# Designing a minibinder for a bacterial MoaD/ThiS family protein

The binder covers a mixed surface of its target, a bacterial MoaD/ThiS family protein. Strands present arginines beside aromatic and aliphatic side chains, and a neighboring loop and short helix add prolines and leucines.

Target sequence: MSTQTNTKVRMFGALHSFRKEQGLESTTEVTIPPEGRTAQDLAHDLDLPMKKIEAVFVNHVVHGLDHLIQAGDRVAFVPTGIPGPHRLLLGIFGADRQNSMQ

Starting binder, a helical protein of 88 residues: SEKAIDAYVKALDKNFPDQLNFAEMLQERLGDSDEQQEKAAKALKGESKLTLRMMKRVLKRMLKDKKISKKARKQIRRLYKKVKKYLQ

Computed backbone of the complex, before any changes:
């Protein structure tokens, strides 16, 4: 089995802007170790502003930051500051609250 | 009232600077699956009429954006039609 399977990570909203201002890509590929890596740890690896992360989409499903990401997953970090109706459309308003994520 | 909803959504536009980025997030959430589309619509069915009217307005504004991909537009339009139905 190849150890070089990449995991695609997208970053939106303020996270997108943060990356662009740093001259970095808002969509990137990362290597996930065989034991996996939590979304929180991955966000730290990418030096993302943790207070600006609301949730994560993993393979189109909404999860909290404690979710374990596996190699080959499709990952999208969802920023804070999304208005109520928009949050509800994304499925993050009250649906997958873990550790008071909103 | 529709006036209050319009004012609220306009205020959101001023303070949520990247509507195209939201369309990409929603596309990422819905993917290609009819299953995810149905789950999203079912979750919305239980919401208040005020909330549904706000969602309808948000979806309608997204559908007017020419930059949205054809694939995203299709999924957003389907959700929009369901929200309209729930308001009937």
């Amino acid at each position: 089995m190849s150890t070089q399977t990449n995991t695609k990570v997208r970053m939106f909203g303020a996270l997108h802007s943060f990356r662009k201002e740093q001259g970095l890509e808002s969509t990137t590929e990362v290597t996930i170790p065989p034991e996996g890596r939590t979304a929180q740890d991955l966000a730290h690896d990418l030096d993302l502003p943790m207070k600006k992360i609301e949730a994560v989409f993993v393979n189109h499903v909404v999860h909290g930051l404690d979710h374990l990401i596996q190699a080959g997953d499709r990952v999208a970090f969802v920023p804070t500051g999304i208005p109520g109706p928009h949050r509800l459309l994304l499925g993050i308003f009250g649906a997958d609250r873990q550790n008071s994520m909103q | 009232s529709e006036k209050a909803i319009d004012a609220y959504v306009k205020a959101l536009d001023k303070n949520f600077p990247d509507q195209l980025n939201f369309a990409e997030m929603l596309q990422e959430r819905l993917g290609d699956s009819d299953e995810q589309q149905e789950k999203a619509a079912k979750a919305l069915k239980g919401e208040s009429k005020l909330t549904l009217r706000m969602m309808k307005r948000v979806l309608k504004r997204m559908l007017k954006d020419k930059k949205i991909s054809k694939k995203a537009r299709k999924q957003i339009r389907r959700l929009y039609k369901k929200v309209k139905k729930y308001l009937q």

The binder's second helix lies across this surface, from target R10 and F12 to L89 and L90, while its first and fourth helices meet the stretch around target P85. All structures and binding effects here are computed estimates, not measurements. Each step is compared with the reference, the best design so far.

## Step 1: F22M and L44M

The expected effect of F22M and L44M on affinity is negligible. In helix 2, M22 keeps the phenylalanine's packing against target H86 and L90 but loses L89. In helix 3, position 44 switches from target L88 to L89, which may compensate. The starting design remains the reference.

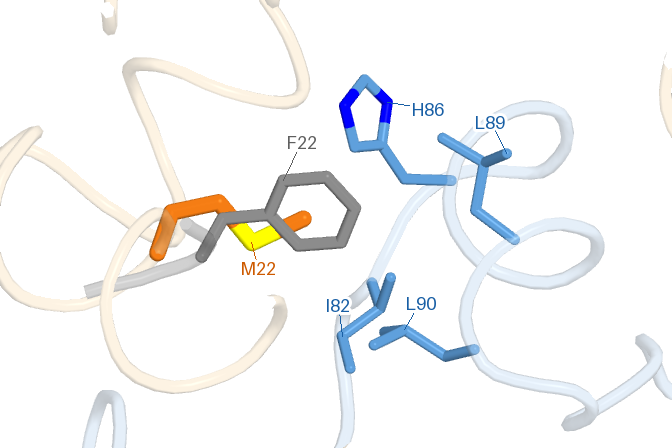
F22M beside target H86, L89 and L90, with the old side chain gray, the new one orange and target residues blue. Each close-up shows one of several predicted models, with close polar atoms joined by dashes; the text follows the consensus of the predictions, so the two can differ.

## Step 2: D13E and Q36M

This variant is predicted to bind more strongly than the reference. In helix 1, the longer E13 just reaches target H86, where aspartate has no steady contact. In helix 3, Q36 only grazes target H60 and V61, whereas the nonpolar M36 packs against H60. Either replacement could account for the gain, which comes despite binder Y8 leaving target P85. Both are carried forward.

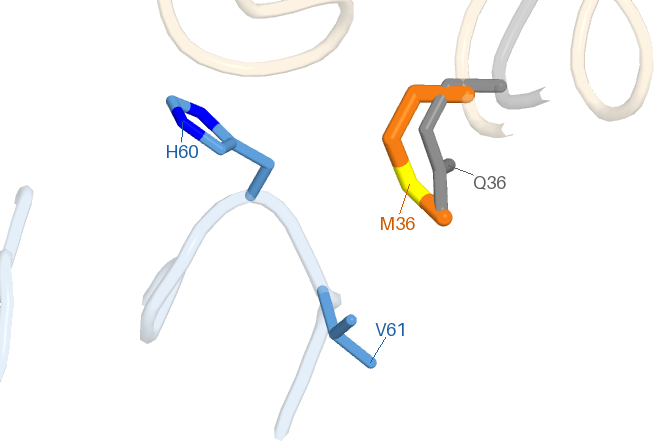
Q36M beside target H60 and V61.

## Step 3: F16W, D18Y and N21D

Given these replacements, the binder is expected to bind much better. In the loop before helix 2, W16 extends the phenylalanine's contact with target P83 to I82 and H86. Y18 lies against target G13 and A14, where aspartate only brushes G13. In helix 2, D21 keeps the asparagine's packing with target F12 and hydrogen bond to the G13 backbone, and adds a hydrogen bond to H16.

Broader rings and the added polar contact plausibly improve the fit, though their shares cannot be separated. This variant becomes the reference.

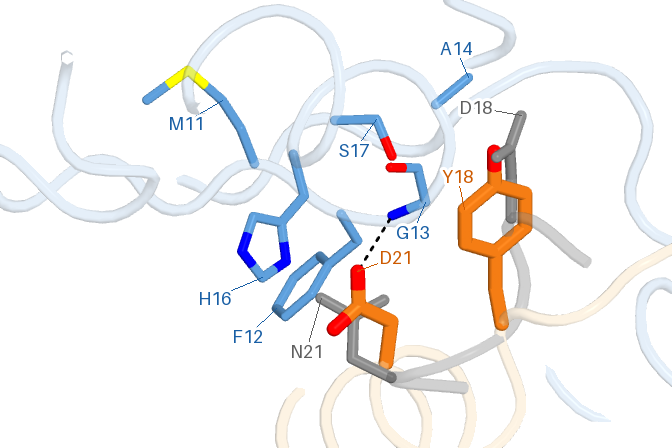
N21D and D18Y near target F12, G13, A14 and H16.

## Step 4: Q19M, F22L and M36E

With these in place, predicted binding falls sharply. The shorter L22 retains target H86 but loses L89 and L90. Binder M36 rests against target F93 in the current reference, while the charged E36 has no steady partner. M19 loses a faint contact with target H86, and the binder shifts. Lost hydrophobic packing is a likely cause, and the reference stands.

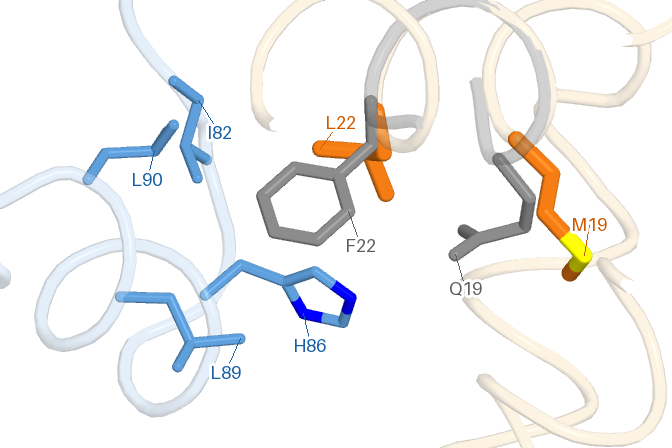
F22L and Q19M near target H86, L89 and L90.

## Step 5: R29I, M36I and V58W

Against the reference, this variant is predicted to be far worse and is dropped. It has no reliable placement on the target. In the reference, R29 of helix 2 lies against target F57, V62, L90 and F93 and hydrogen-bonds to the H60 and L90 backbones, which an isoleucine side chain cannot do. In helix 4, W58 may also crowd target H86 and L89.

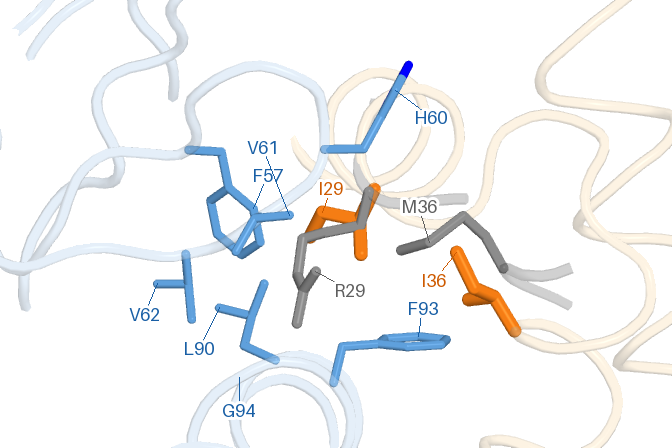
R29I and M36I among target F57, H60, L90 and F93.

## Step 6: D21R, E28K and L79V

The expected effect on affinity is strongly detrimental, so none is kept. The modelled arrangement is too uncertain to give contacts. Binder E28 normally forms salt bridges with target R10 and R74, so lysine probably meets repulsion there. R21 may also disrupt the hydrogen bonds to target G13 and H16.

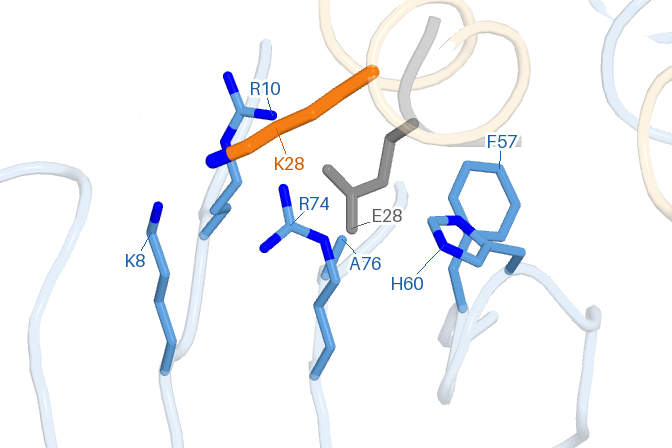
E28K, overlaid on the reference's pose, near target R10, F57 and R74.

## Step 7: F22L, R29E and L79F

This variant is predicted to bind far more weakly, and it is discarded. No trustworthy complex emerges. Glutamate cannot donate the hydrogen bonds of binder R29, and leucine may again reduce packing at position 22. Binder L79 only skims target L89 in the reference, leaving its role unclear.

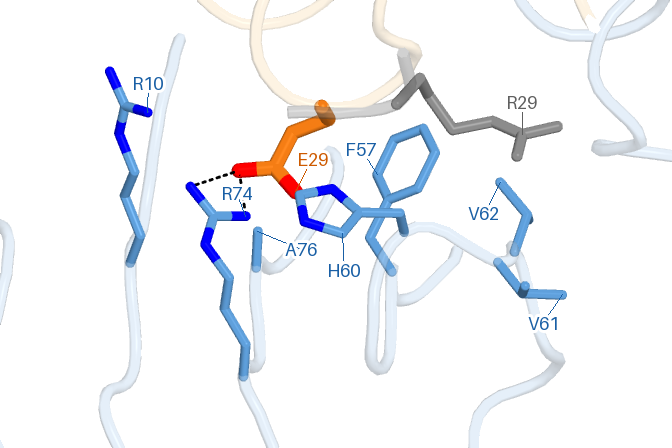
R29E near target R10, F57, H60 and R74.

## Step 8: E28A and R29A

With these alanines, the binder is expected to bind much worse. Both still hydrogen-bond to target H60 through their own backbones, but the salt bridges to target R10 and R74 and the hydrogen bond to L90 disappear, along with much packing. The long, charged side chains appear to matter, at least as a pair, and they stay.

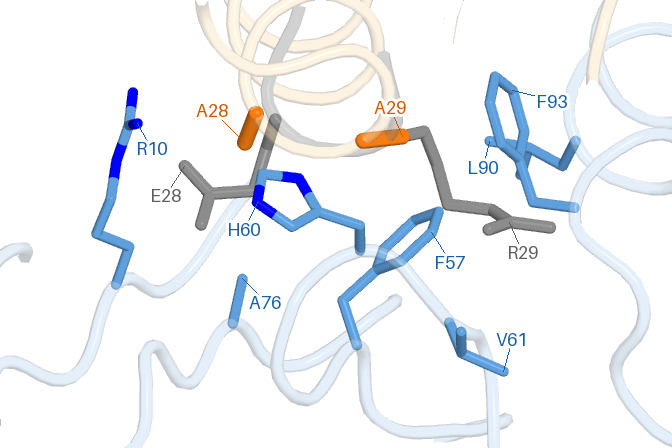
R29A and E28A near target R10, F57, H60 and L90.

## Step 9: F22T, M25W and V58L

With these in place, computed binding drops steeply, and the binder's position becomes uncertain. In the reference, M25 nestles among target F12, P79, I82 and L90, where a rigid tryptophan may not fit. Threonine also offers much less nonpolar surface than binder F22. Nothing is carried forward.

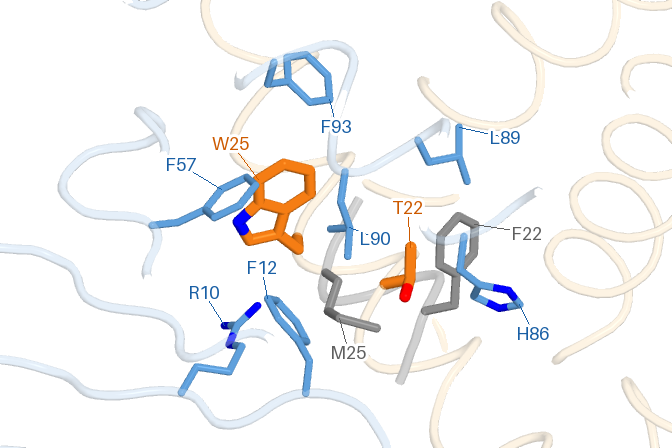
M25W and F22T near target F12, H86, L89 and L90.

## Step 10: W16L, D21L and M36D

The prediction for this set is far worse than for the reference, which is retained. L16 keeps target H86 but no longer covers I82 and P83. The nonpolar L21 gives up the hydrogen bonds to target G13 and H16, and D36 leaves target F93. Any of these losses could contribute.

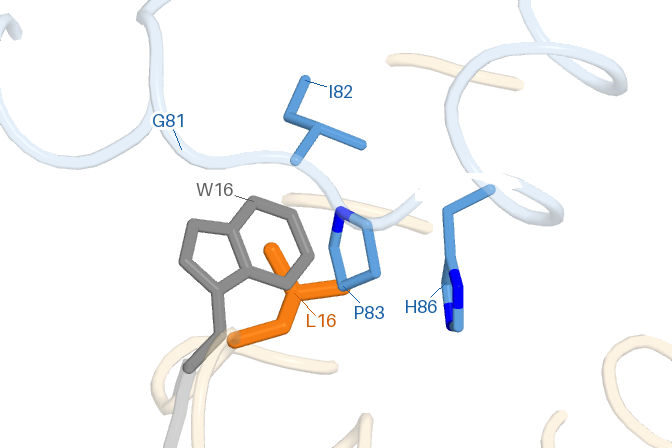
W16L beside target I82, P83 and H86.

## Step 11: Y18Q and R29S

The predicted effect on affinity is a large loss, and the pair is set aside. Without a dependable model of the complex, new contacts are unknown. Serine is probably too short to span target H60 and L90 as arginine does, and glutamine lacks the ring that covers target G13 and A14.

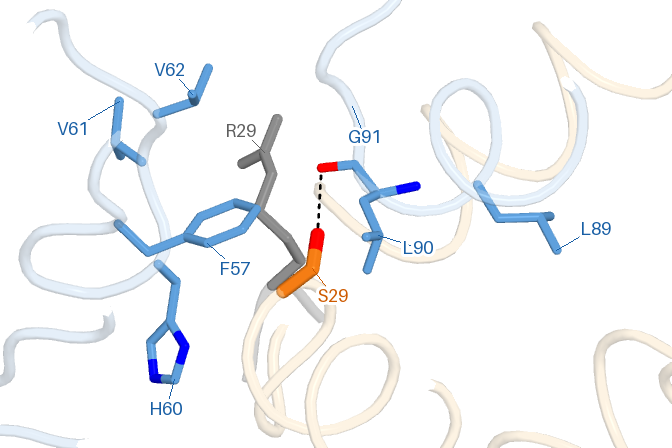
R29S near target F57, H60, V62 and L90.

## Step 12: Y18N, Q19Y and D21L

This variant is predicted to show much weaker binding than the reference. Neither N18 nor Y19 makes steady contact, so a ring at position 19 does not seem to substitute for one at 18. L21 sits against target F12 and G13 but lacks the aspartate's hydrogen bonds. Binder R29 also loses its bond to the target H60 backbone. The reference holds.

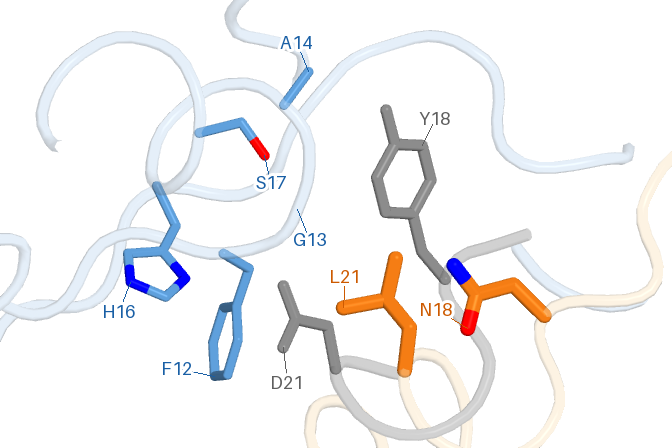
D21L and Y18N near target F12, G13, A14 and H16.

## Step 13: E24M and R29K

If given this pair, the binder is expected to bind far less well. In helix 2, M24 still touches target F12 but forfeits the salt bridge to R10. K29 keeps its charge and the bond to the target L90 backbone, yet loses H60, V62 and F93. Lysine seems only a partial substitute for arginine's branched head, though its effect is not isolated. Neither is adopted.

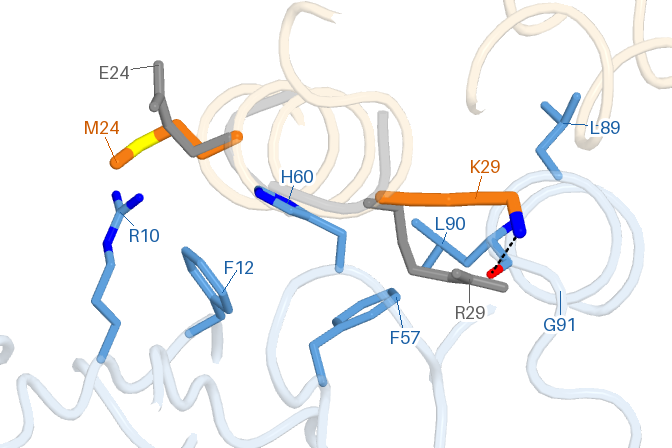
R29K and E24M near target R10, F12, H60 and L90.

## Step 14: E24D and L30M

With these in place, predicted binding falls. D24 preserves the salt bridge to target R10 but no longer packs against F12. Binder M30 contacts target F93 as leucine does, and binder K39 joins it. The shorter acid may be responsible, although the contacts do not settle this. The reference is unchanged.

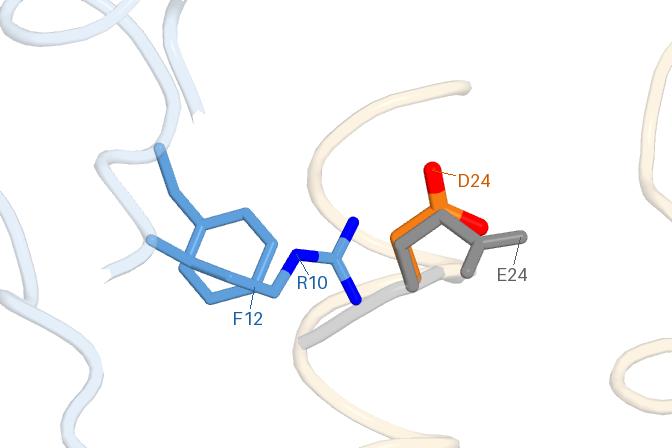
E24D beside target R10 and F12.

## Step 15: F22A, A43S and L79H

Compared with the reference, modelled binding is far worse, and the set is dropped. A22 scarcely reaches target H86 and L90, probably leaving a gap where the ring sits. In helix 3, the polar S43 loses alanine's contact with target I92. Position 79 stays at the fringe of target L89.

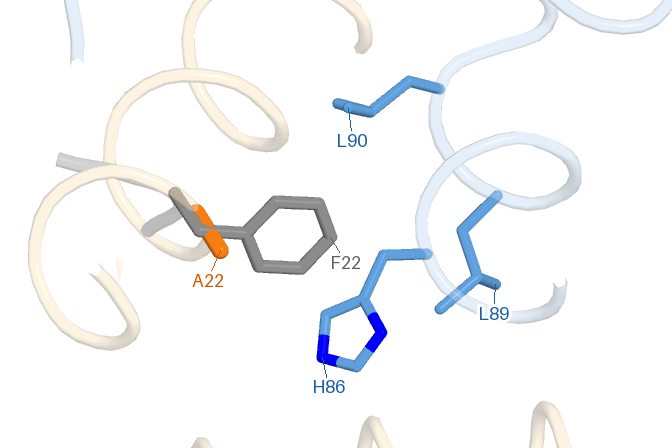
F22A beside target H86, L89 and L90.

## Step 16: L12I and W16S

The expected effect on affinity is severely detrimental. In helix 1, I12 holds target P83 but loses P85, while the small S16 makes none of the tryptophan's contacts with target I82, P83 and H86. This proline-containing stretch appears to need broad nonpolar cover. Neither replacement is kept.

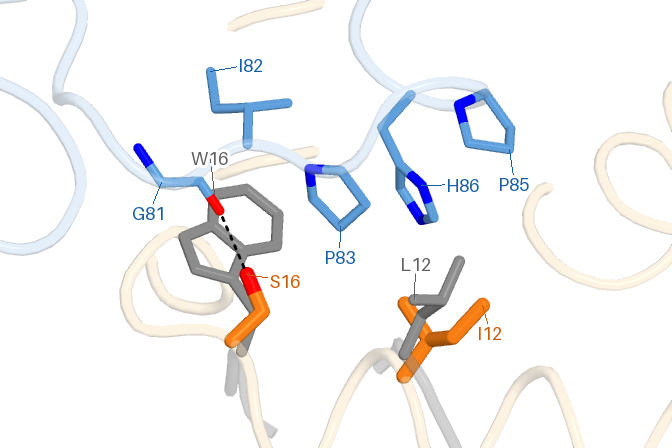
W16S and L12I near target I82, P83, P85 and H86.

## Step 17: Y18L and R29S

This variant is predicted to bind much more weakly, so the reference stays. L18 reaches target G13 but not A14. S29 retains only target F57, without the hydrogen bonds to the target backbone. This agrees with step 11, although the same positions again change together.

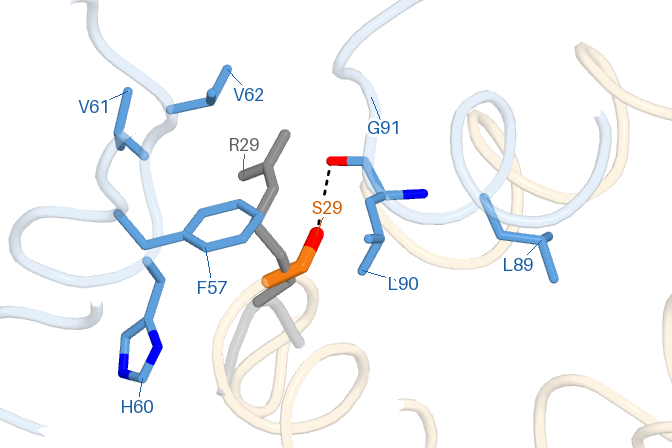
R29S among target F57, H60, V62 and L90.

## Step 18: E13D, M36Q and E47Q

Given these replacements, the binder is expected to bind worse, and they are not adopted. D13 loses the light touch on target H86, and Q36 trades packing against target F93 for glancing contact with H60 and V61. Binder Q47, in a loop, newly grazes target L88. The set undoes step 2, which supports the value of that pair.

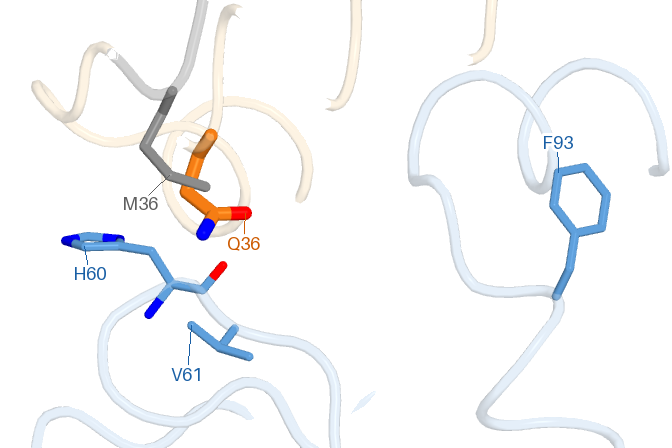
M36Q near target H60, V61 and F93.

## The resulting design and the target's preferences

The best design comes from step 3. It carries D13E, F16W, D18Y, N21D and Q36M, has a confidently modelled interface, and is predicted to bind far better than the start.

Final sequence: SEKAIDAYVKALEKNWPYQLDFAEMLQERLGDSDEMQEKAAKALKGESKLTLRMMKRVLKRMLKDKKISKKARKQIRRLYKKVKKYLQ

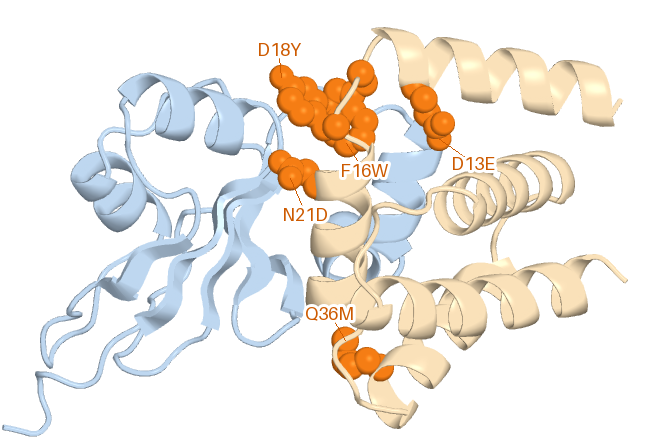
The final complex, with the target pale blue, the binder pale orange and side chains that differ from the start as orange spheres.

Because replacements come in groups, preferences at single positions are inferences. In binder helix 2, the predictions favor glutamates at 24 and 28 facing the target's arginines, a hydrogen-bond acceptor such as aspartate at 21 beside target G13 and H16, and arginine at 29 linking the target H60 and L90 backbones. Among these, position 22 suits phenylalanine, with methionine tolerated alongside L44M, and 25 suits a flexible methionine.

At the edges, the predictions favor large aromatics at binder 16 and 18, leucine at 12 against the target's prolines, and methionine at 36 near target F93. They disfavor reversing or removing the charges on helix 2, shrinking the aromatics, adding bulk at 25 or 58, and placing polar side chains at 36 or 43 against the target's hydrophobic surface.